Client: What stands out at this site on ThiS, the bacterial thiamine biosynthesis protein?

Consultant: A loop tyrosine near the end of the chain, flanked by another tyrosine and a methionine. Our structures are computed, not measured, so every effect on binding is a prediction.

Client: Here is the target: MSRGLQKRCKHVIKTLEEAAVTVTTNGKKIEVSGEISVSKLLEEAKVEMPEYVSVQLNDEMILRANFDTTLVKEGAVVEFLYYMGGGGRC

And the starting design, a 71-residue minibinder: PSEEEEKEVNRIVYNIIQALEDKLKNEGDIEKVMKVIKQDLRKNGLELESERKLRRFLRRYLKALLRQRQQ

A model of the two together, with the target as the first chain:
Amino acid sequence: MSRGLQKRCKHVIKTLEEAAVTVTTNGKKIEVSGEISVSKLLEEAKVEMPEYVSVQLNDEMILRANFDTTLVKEGAVVEFLYYMGGGGRC
Amino acid sequence: PSEEEEKEVNRIVYNIIQALEDKLKNEGDIEKVMKVIKQDLRKNGLELESERKLRRFLRRYLKALLRQRQQ
């Protein structure tokens, strides 16, 4: 009983730790820790020039003033945009 | 253009969009913002890749700004 219960608890704990929110960024899926702000997503995705990047969340441009308060949820589609280059480089 | 030139263009474009965000209220303002961007790029020895692409980029910002101001 104890071993079976611990095994199930360990699996649940491991699953919860691995059960991150899945976000599509520039066409590639990444996993992040729960629902995070756009600001945190920029850090997690290691965006190259975060000070000069535009963010589109589910086809809507997100103003920089709202980066800290806009949450990215399961299945969100995010595009990191620059005028030149960005998410289409070979 | 070189990678450094692309970064500098993107920096200038973004900085001017942020600086003039409050003045971007309609489609006519897009052309005004484009002129400021073109002038600043020229000062730095840079040129705009495509006016059509920049106009499309600015329209995305205008749409977001108009949506926010209606609330």

How do they meet?

Consultant: That tyrosine is the target's Tyr83. The binder surrounds it with helix 1, helix 3 and the loop preceding helix 3. Helix 1 also crosses the target's Tyr52, while helix 3 runs past its Met61 and Leu63. Each round mutates the incumbent, the best binder so far, and is judged against it.

Client: What happens with threonine in place of Phe57 and phenylalanine in place of Tyr61, both in helix 3?

Consultant: The pair scores far below the starting design. Phe57 lies against the target's Tyr82 and Tyr83, but the small threonine reaches only Tyr83. Phe61 keeps the target's Met61 and Leu63 while losing the hydrogen bond to its Ser54. This round cannot divide the blame.

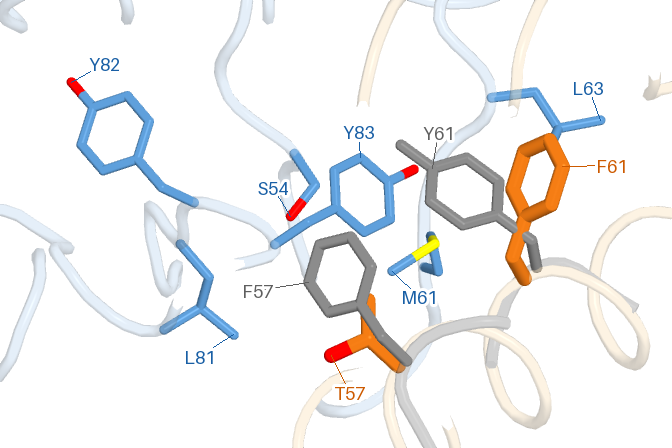
Threonine in place of Phe57 and phenylalanine in place of Tyr61 near the target's Ser54, Met61, Tyr82 and Tyr83, with old side chains gray, new ones orange and target residues blue. Here and below, any dashes link polar atoms that lie close in one sampled model; some don't hold up in repeat predictions, and the text doesn't count them.

Client: And lysine in place of Glu49, in the loop, with tyrosine in place of Phe57?

Consultant: Computed binding goes down sharply. Tyr57 trades the target's Tyr82 and Tyr83 for its Met61 and a hydrogen bond to Ser54, which the binder's Tyr61 loses. Lys49 retains the backbone bond to Tyr83 but no longer rests against it. Either mutation could loosen the hold on that tyrosine.

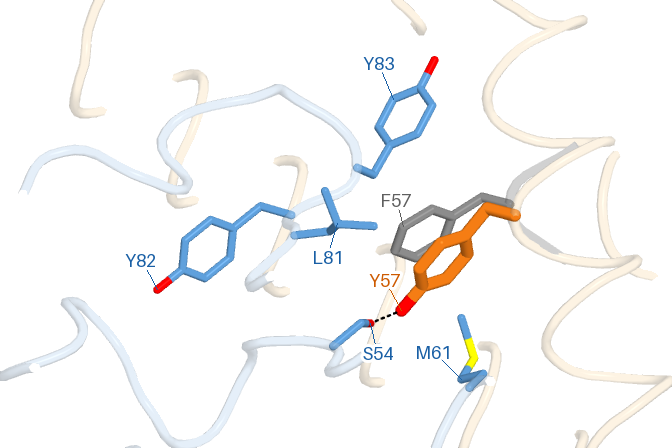
Tyrosine in place of Phe57, with the target's Ser54, Met61, Tyr82 and Tyr83.

Client: What about phenylalanine in place of Tyr61 alone?

Consultant: It scores above the starting design and becomes the incumbent. The ring stays on the target's Met61 but gives up Leu63 and Ser54, hydrogen bond included. Fewer contacts don't explain a gain, though the hydroxyl may cost more to bury than its bond repays. This points to Thr57 as the likely problem in the first round.

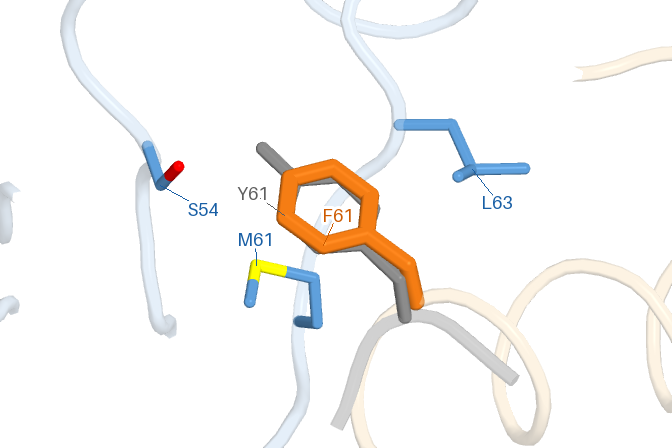
Phenylalanine in place of Tyr61, with the target's Ser54, Met61 and Leu63.

Client: In helix 1, how does aspartate in place of Glu6 fare?

Consultant: It is strongly disfavored by the calculation. Both acids touch the target's Met84, but with the shorter one, the binder's Glu49 loses its backbone bond and packing with Tyr83. A small change here may unsettle the loop.

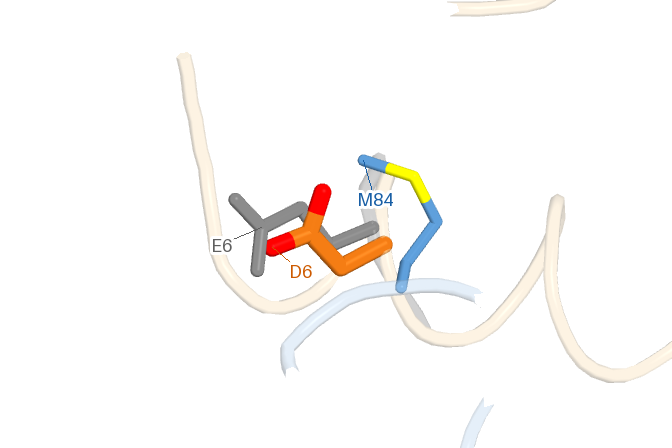
Aspartate in place of Glu6, beside the target's Met84.

Client: Take aspartate in place of Asn15, in helix 1, and lysine in place of Gln68, in helix 3.

Consultant: That is expected to be a much weaker binder. Asn15 rests on the target's Tyr52, and Gln68 meets its Leu63 and hydrogen-bonds to Asn66. Both charged replacements merely graze those partners, and either loss could matter.

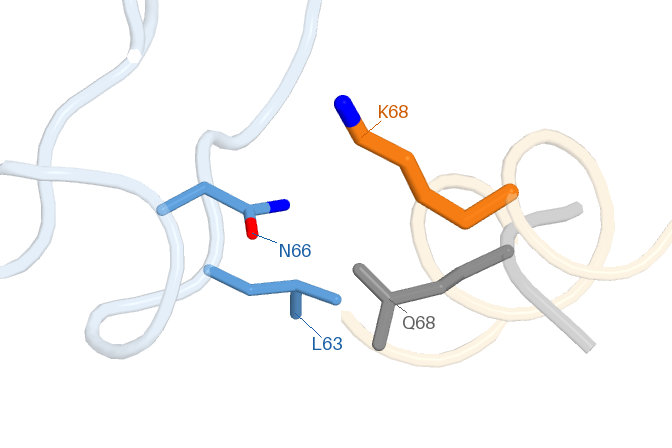
Lysine in place of Gln68, near the target's Leu63 and Asn66.

Client: How about isoleucine in place of Glu49 with phenylalanine in place of Leu54, in helix 3?

Consultant: Together they are expected to hurt badly, and the complex cannot be modelled reliably. Both original residues line the space around the target's Tyr83. A branched side chain or larger ring might crowd it, but that is conjecture.

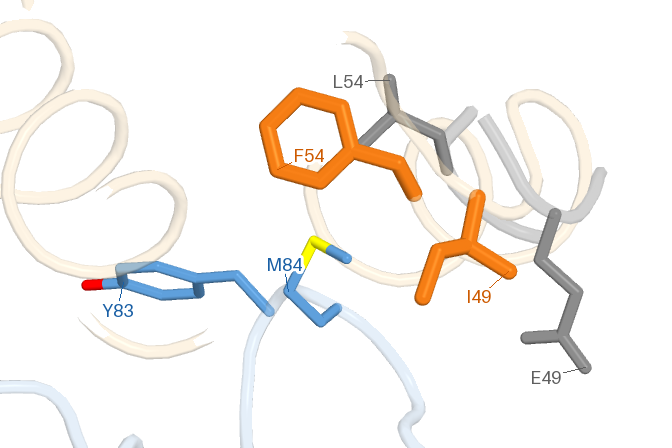
Isoleucine in place of Glu49 and phenylalanine in place of Leu54, by the target's Tyr83 and Met84.

Client: Arginine in place of Asn10, in helix 1?

Consultant: Computed binding goes far down, with no trustworthy placement of the binder. Asn10 sits against the target's Tyr82 and Met84 and hydrogen-bonds to the backbone of Tyr83 and Met84. Long, charged arginine probably cannot reproduce that compact amide's geometry.

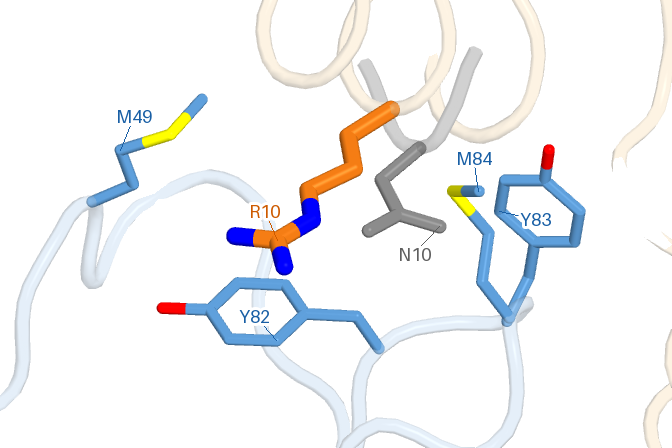
Arginine in place of Asn10, with the target's Tyr82, Tyr83 and Met84.

Client: What of tyrosine in place of Lys7, in helix 1, plus valine in place of Ser50, in the loop?

Consultant: The variant scores well below the incumbent, and its position on the target is uncertain. Lys7 touches the target's Met49 and forms a salt bridge with its Glu48, which tyrosine cannot do. Ser50 bonds to Tyr83 through its backbone, an arrangement valine might distort. The effects aren't separable.

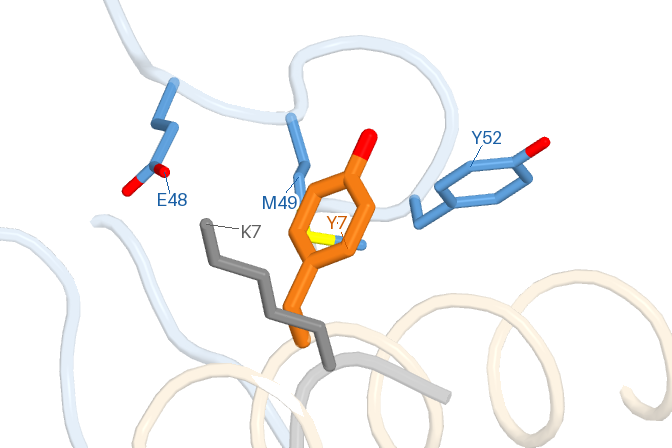
Tyrosine in place of Lys7, overlaid on the incumbent's pose near the target's Glu48, Met49 and Tyr52.

Client: Suppose helix 1 has valine in place of Asn10 and tryptophan in place of Glu21.

Consultant: The calculation heavily disfavors that, and yields no dependable arrangement. Glu21 only brushes the target's Leu63, whereas Asn10 makes backbone-directed hydrogen bonds that valine's side chain cannot. Given the arginine result, I suspect the missing amide, although the bulky tryptophan may contribute.

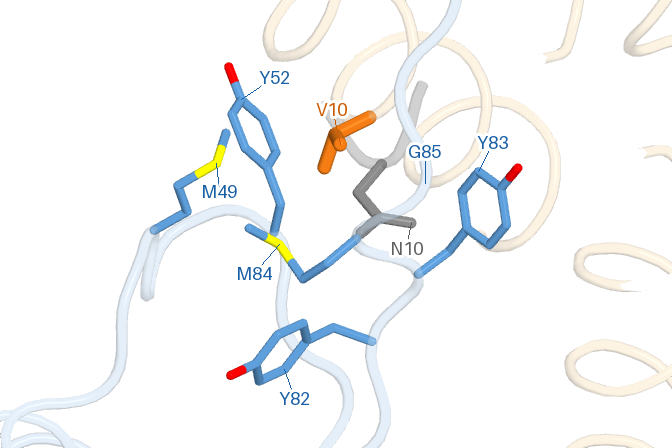
Valine in place of Asn10, near the target's Tyr82, Tyr83 and Met84.

Client: How does methionine in place of Phe57 do?

Consultant: It is expected to hurt considerably. In the incumbent, the ring spans the target's Ser54, Tyr82 and Tyr83, while methionine retains only Tyr83. The binder's Tyr14 also loses its hydrogen bond to the target's Arg64. Threonine, tyrosine and methionine all lose Tyr82, suggesting that a flat, wholly nonpolar ring fits best.

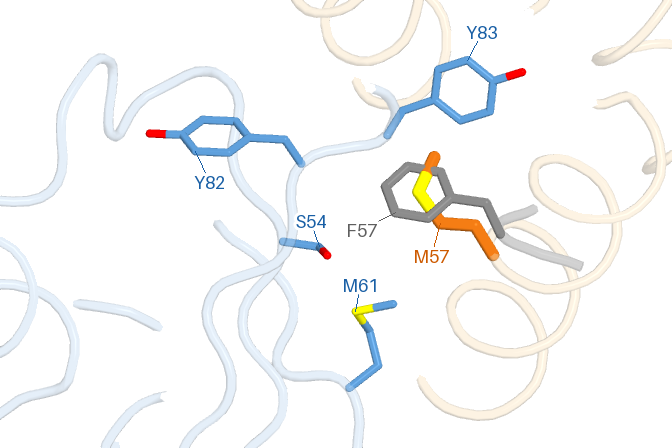
Methionine in place of Phe57, with the target's Ser54, Tyr82 and Tyr83.

Client: And valine in place of Phe61?

Consultant: A far weaker binder is expected, with no clear way of docking. Valine is probably too short to cover the target's Met61 as the ring does, and it may also support helix 3 less well. Being hydrophobic does not appear sufficient.

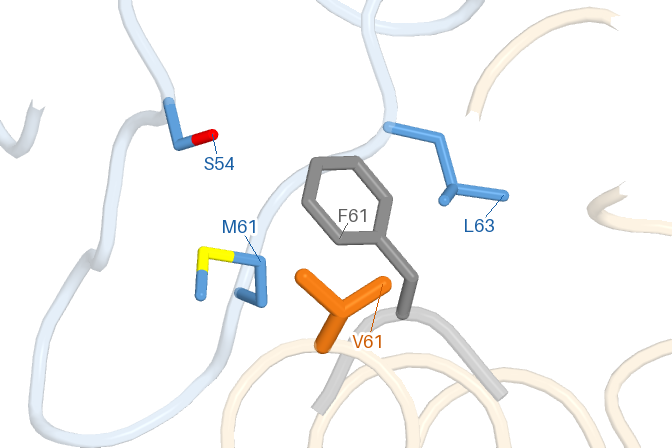
Valine in place of Phe61, near the target's Ser54, Met61 and Leu63.

Client: What does isoleucine in place of Val13 do in helix 1?

Consultant: Computed binding goes down steeply. Either residue touches the target's Tyr83, but the binder's Glu49 now loses its packing there, and its Tyr14 leaves the target's Glu51. The space may be too snug for an extra carbon.

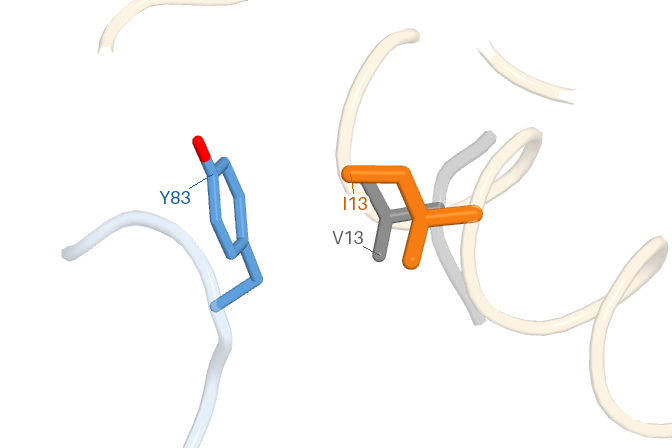
Isoleucine in place of Val13, beside the target's Tyr83.

Client: Asparagine in place of Leu65, in helix 3?

Consultant: This scores far below the incumbent. Leucine makes a nonpolar contact with the target's Leu63, which polar asparagine hardly reaches. The binder's Gln18 and Glu21 gain contacts around the target's Leu63 and Arg64, but its Glu49 lets go of Tyr83. The binder seems to shift, at a net cost.

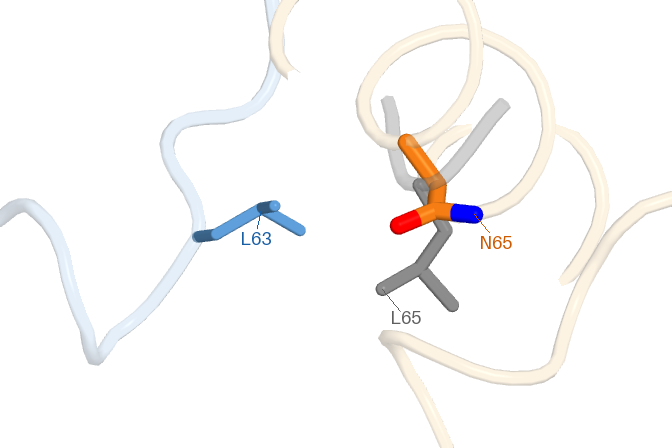
Asparagine in place of Leu65, beside the target's Leu63.

Client: What about methionine in place of Arg11, in helix 1?

Consultant: Computed binding goes up, so this is the new incumbent, with Phe61 retained. Both side chains lie against the target's Tyr52, and the binder's Phe61 now reaches the target's Ser54 too. Arginine has no salt bridge to lose, so methionine plausibly covers the ring without the cost of partly burying a charge.

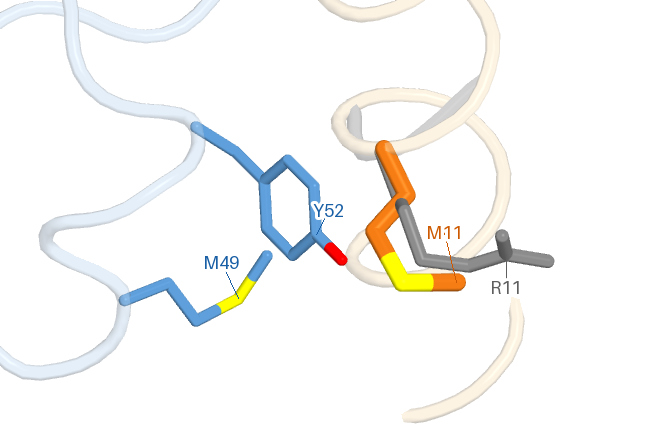
Methionine in place of Arg11, with the target's Met49 and Tyr52.

Client: Consider tyrosine in place of Gln18, in helix 1, and phenylalanine in place of Ala64, in helix 3.

Consultant: They are strongly disfavored, and no convincing complex emerges. Gln18 only skims the target's Arg64, while little Ala64 sits against its Met61 and Leu63. A ring there could force the surfaces apart, though Tyr18 cannot be cleared.

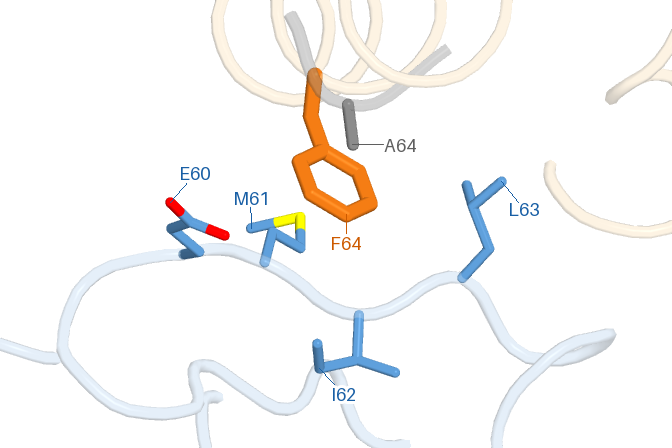
Phenylalanine in place of Ala64, near the target's Glu60, Met61 and Leu63.

Client: And glutamate in place of Gln68?

Consultant: It scores about level with the incumbent, which stays. Glutamate has glutamine's shape and preserves both the contact with the target's Leu63 and the hydrogen bond to its Asn66. The binder's Tyr14 and Phe61 slip off the target's Ser54 without evident cost.

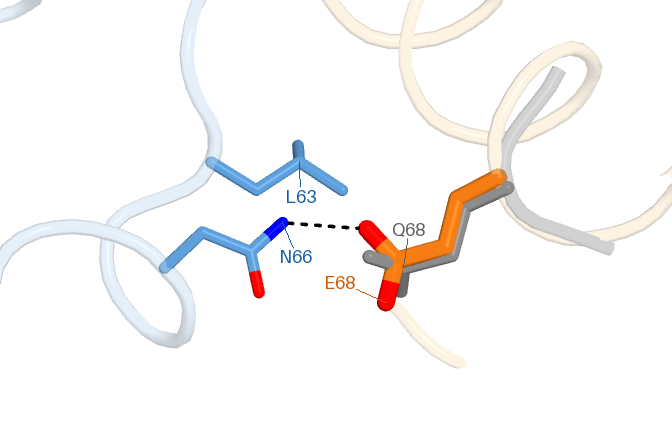
Glutamate in place of Gln68, with the target's Leu63 and Asn66.

Client: How does methionine in place of Val13 compare?

Consultant: It is expected to be a much weaker binder. Contact with the target's Tyr83 persists, and the binder's Pro1 gains one with Met84. However, its Tyr14, Asn15 and Glu49 lose packing against the target's Arg64, Tyr52 and Met84, respectively. As with isoleucine, extra bulk seems to displace neighboring contacts.

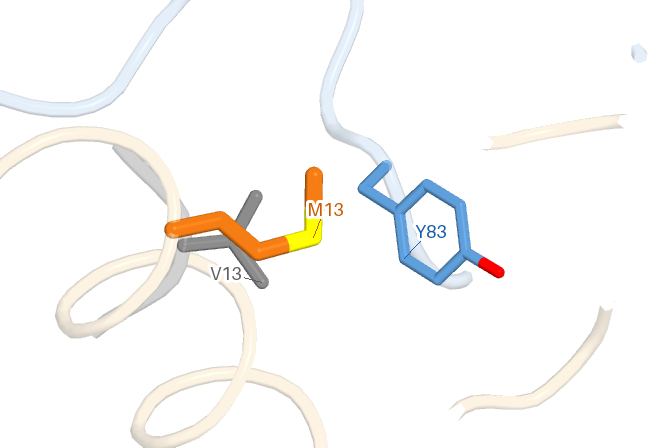
Methionine in place of Val13, beside the target's Tyr83.

Client: What about leucine in place of Glu21, together with leucine in place of Arg60, in helix 3?

Consultant: The pair is expected to help, and becomes the incumbent. Leu21 has no lasting target contact. Leu60 stays on the target's Met61 but gives up arginine's contact and hydrogen bond with its Gln56, and a few contacts elsewhere lapse. Leucine may suit that methionine better, but the contacts don't explain the gain, and neither mutation can claim it alone.

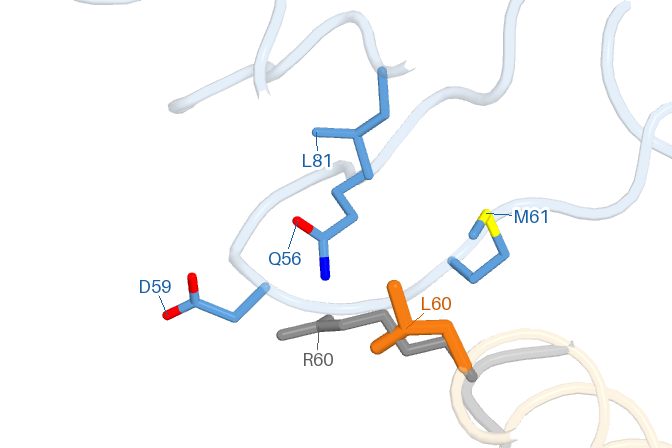
Leucine in place of Arg60, with the target's Gln56, Asp59 and Met61.

Client: Which design is best overall?

Consultant: That one, combining Met11, Leu21, Leu60 and Phe61. It scores far above the starting design, and its interface is predicted with confidence.

Its sequence is: PSEEEEKEVNMIVYNIIQALLDKLKNEGDIEKVMKVIKQDLRKNGLELESERKLRRFLRLFLKALLRQRQQ

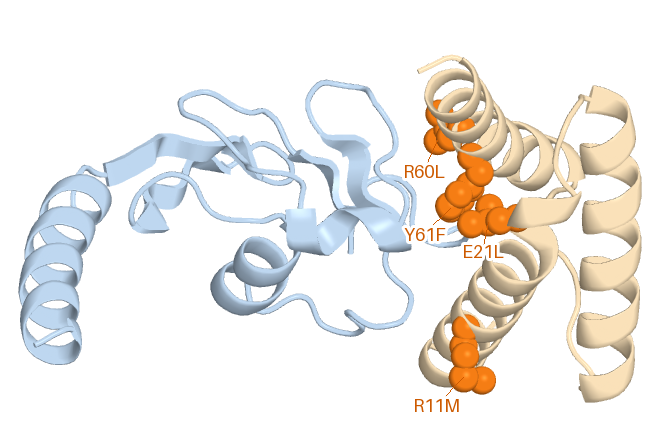
The final complex, with the target pale blue, the binder pale orange and side chains that differ from the start as orange spheres.

Client: So what does this target want from a binder?

Consultant: The predictions favor a close fit around the target's Tyr82, Tyr83 and Met84. On the binder, that means an amide at Asn10, a small nonpolar residue at Val13, a plain aromatic ring at Phe57, full-length Glu6 and an undisturbed loop at Glu49 and Ser50.

They also favor nonpolar cover, with Met11 on the target's Tyr52, Phe61 on its Met61 and Leu65 on its Leu63. Leu60 and Leu21 are supported only as a pair, and the case for keeping Lys7 and Ala64 likewise rests on double mutations. The binder's Tyr14 bonds to the target's Arg64 but is itself untested, while position 68 accepts glutamine or glutamate.

Avoid enlarging Val13, replacing Asn10, removing the rings at 57 and 61, or making Leu65 polar. Nor is every hydrogen bond worth keeping: those to the target's Ser54 and Gln56 disappear as computed binding goes up.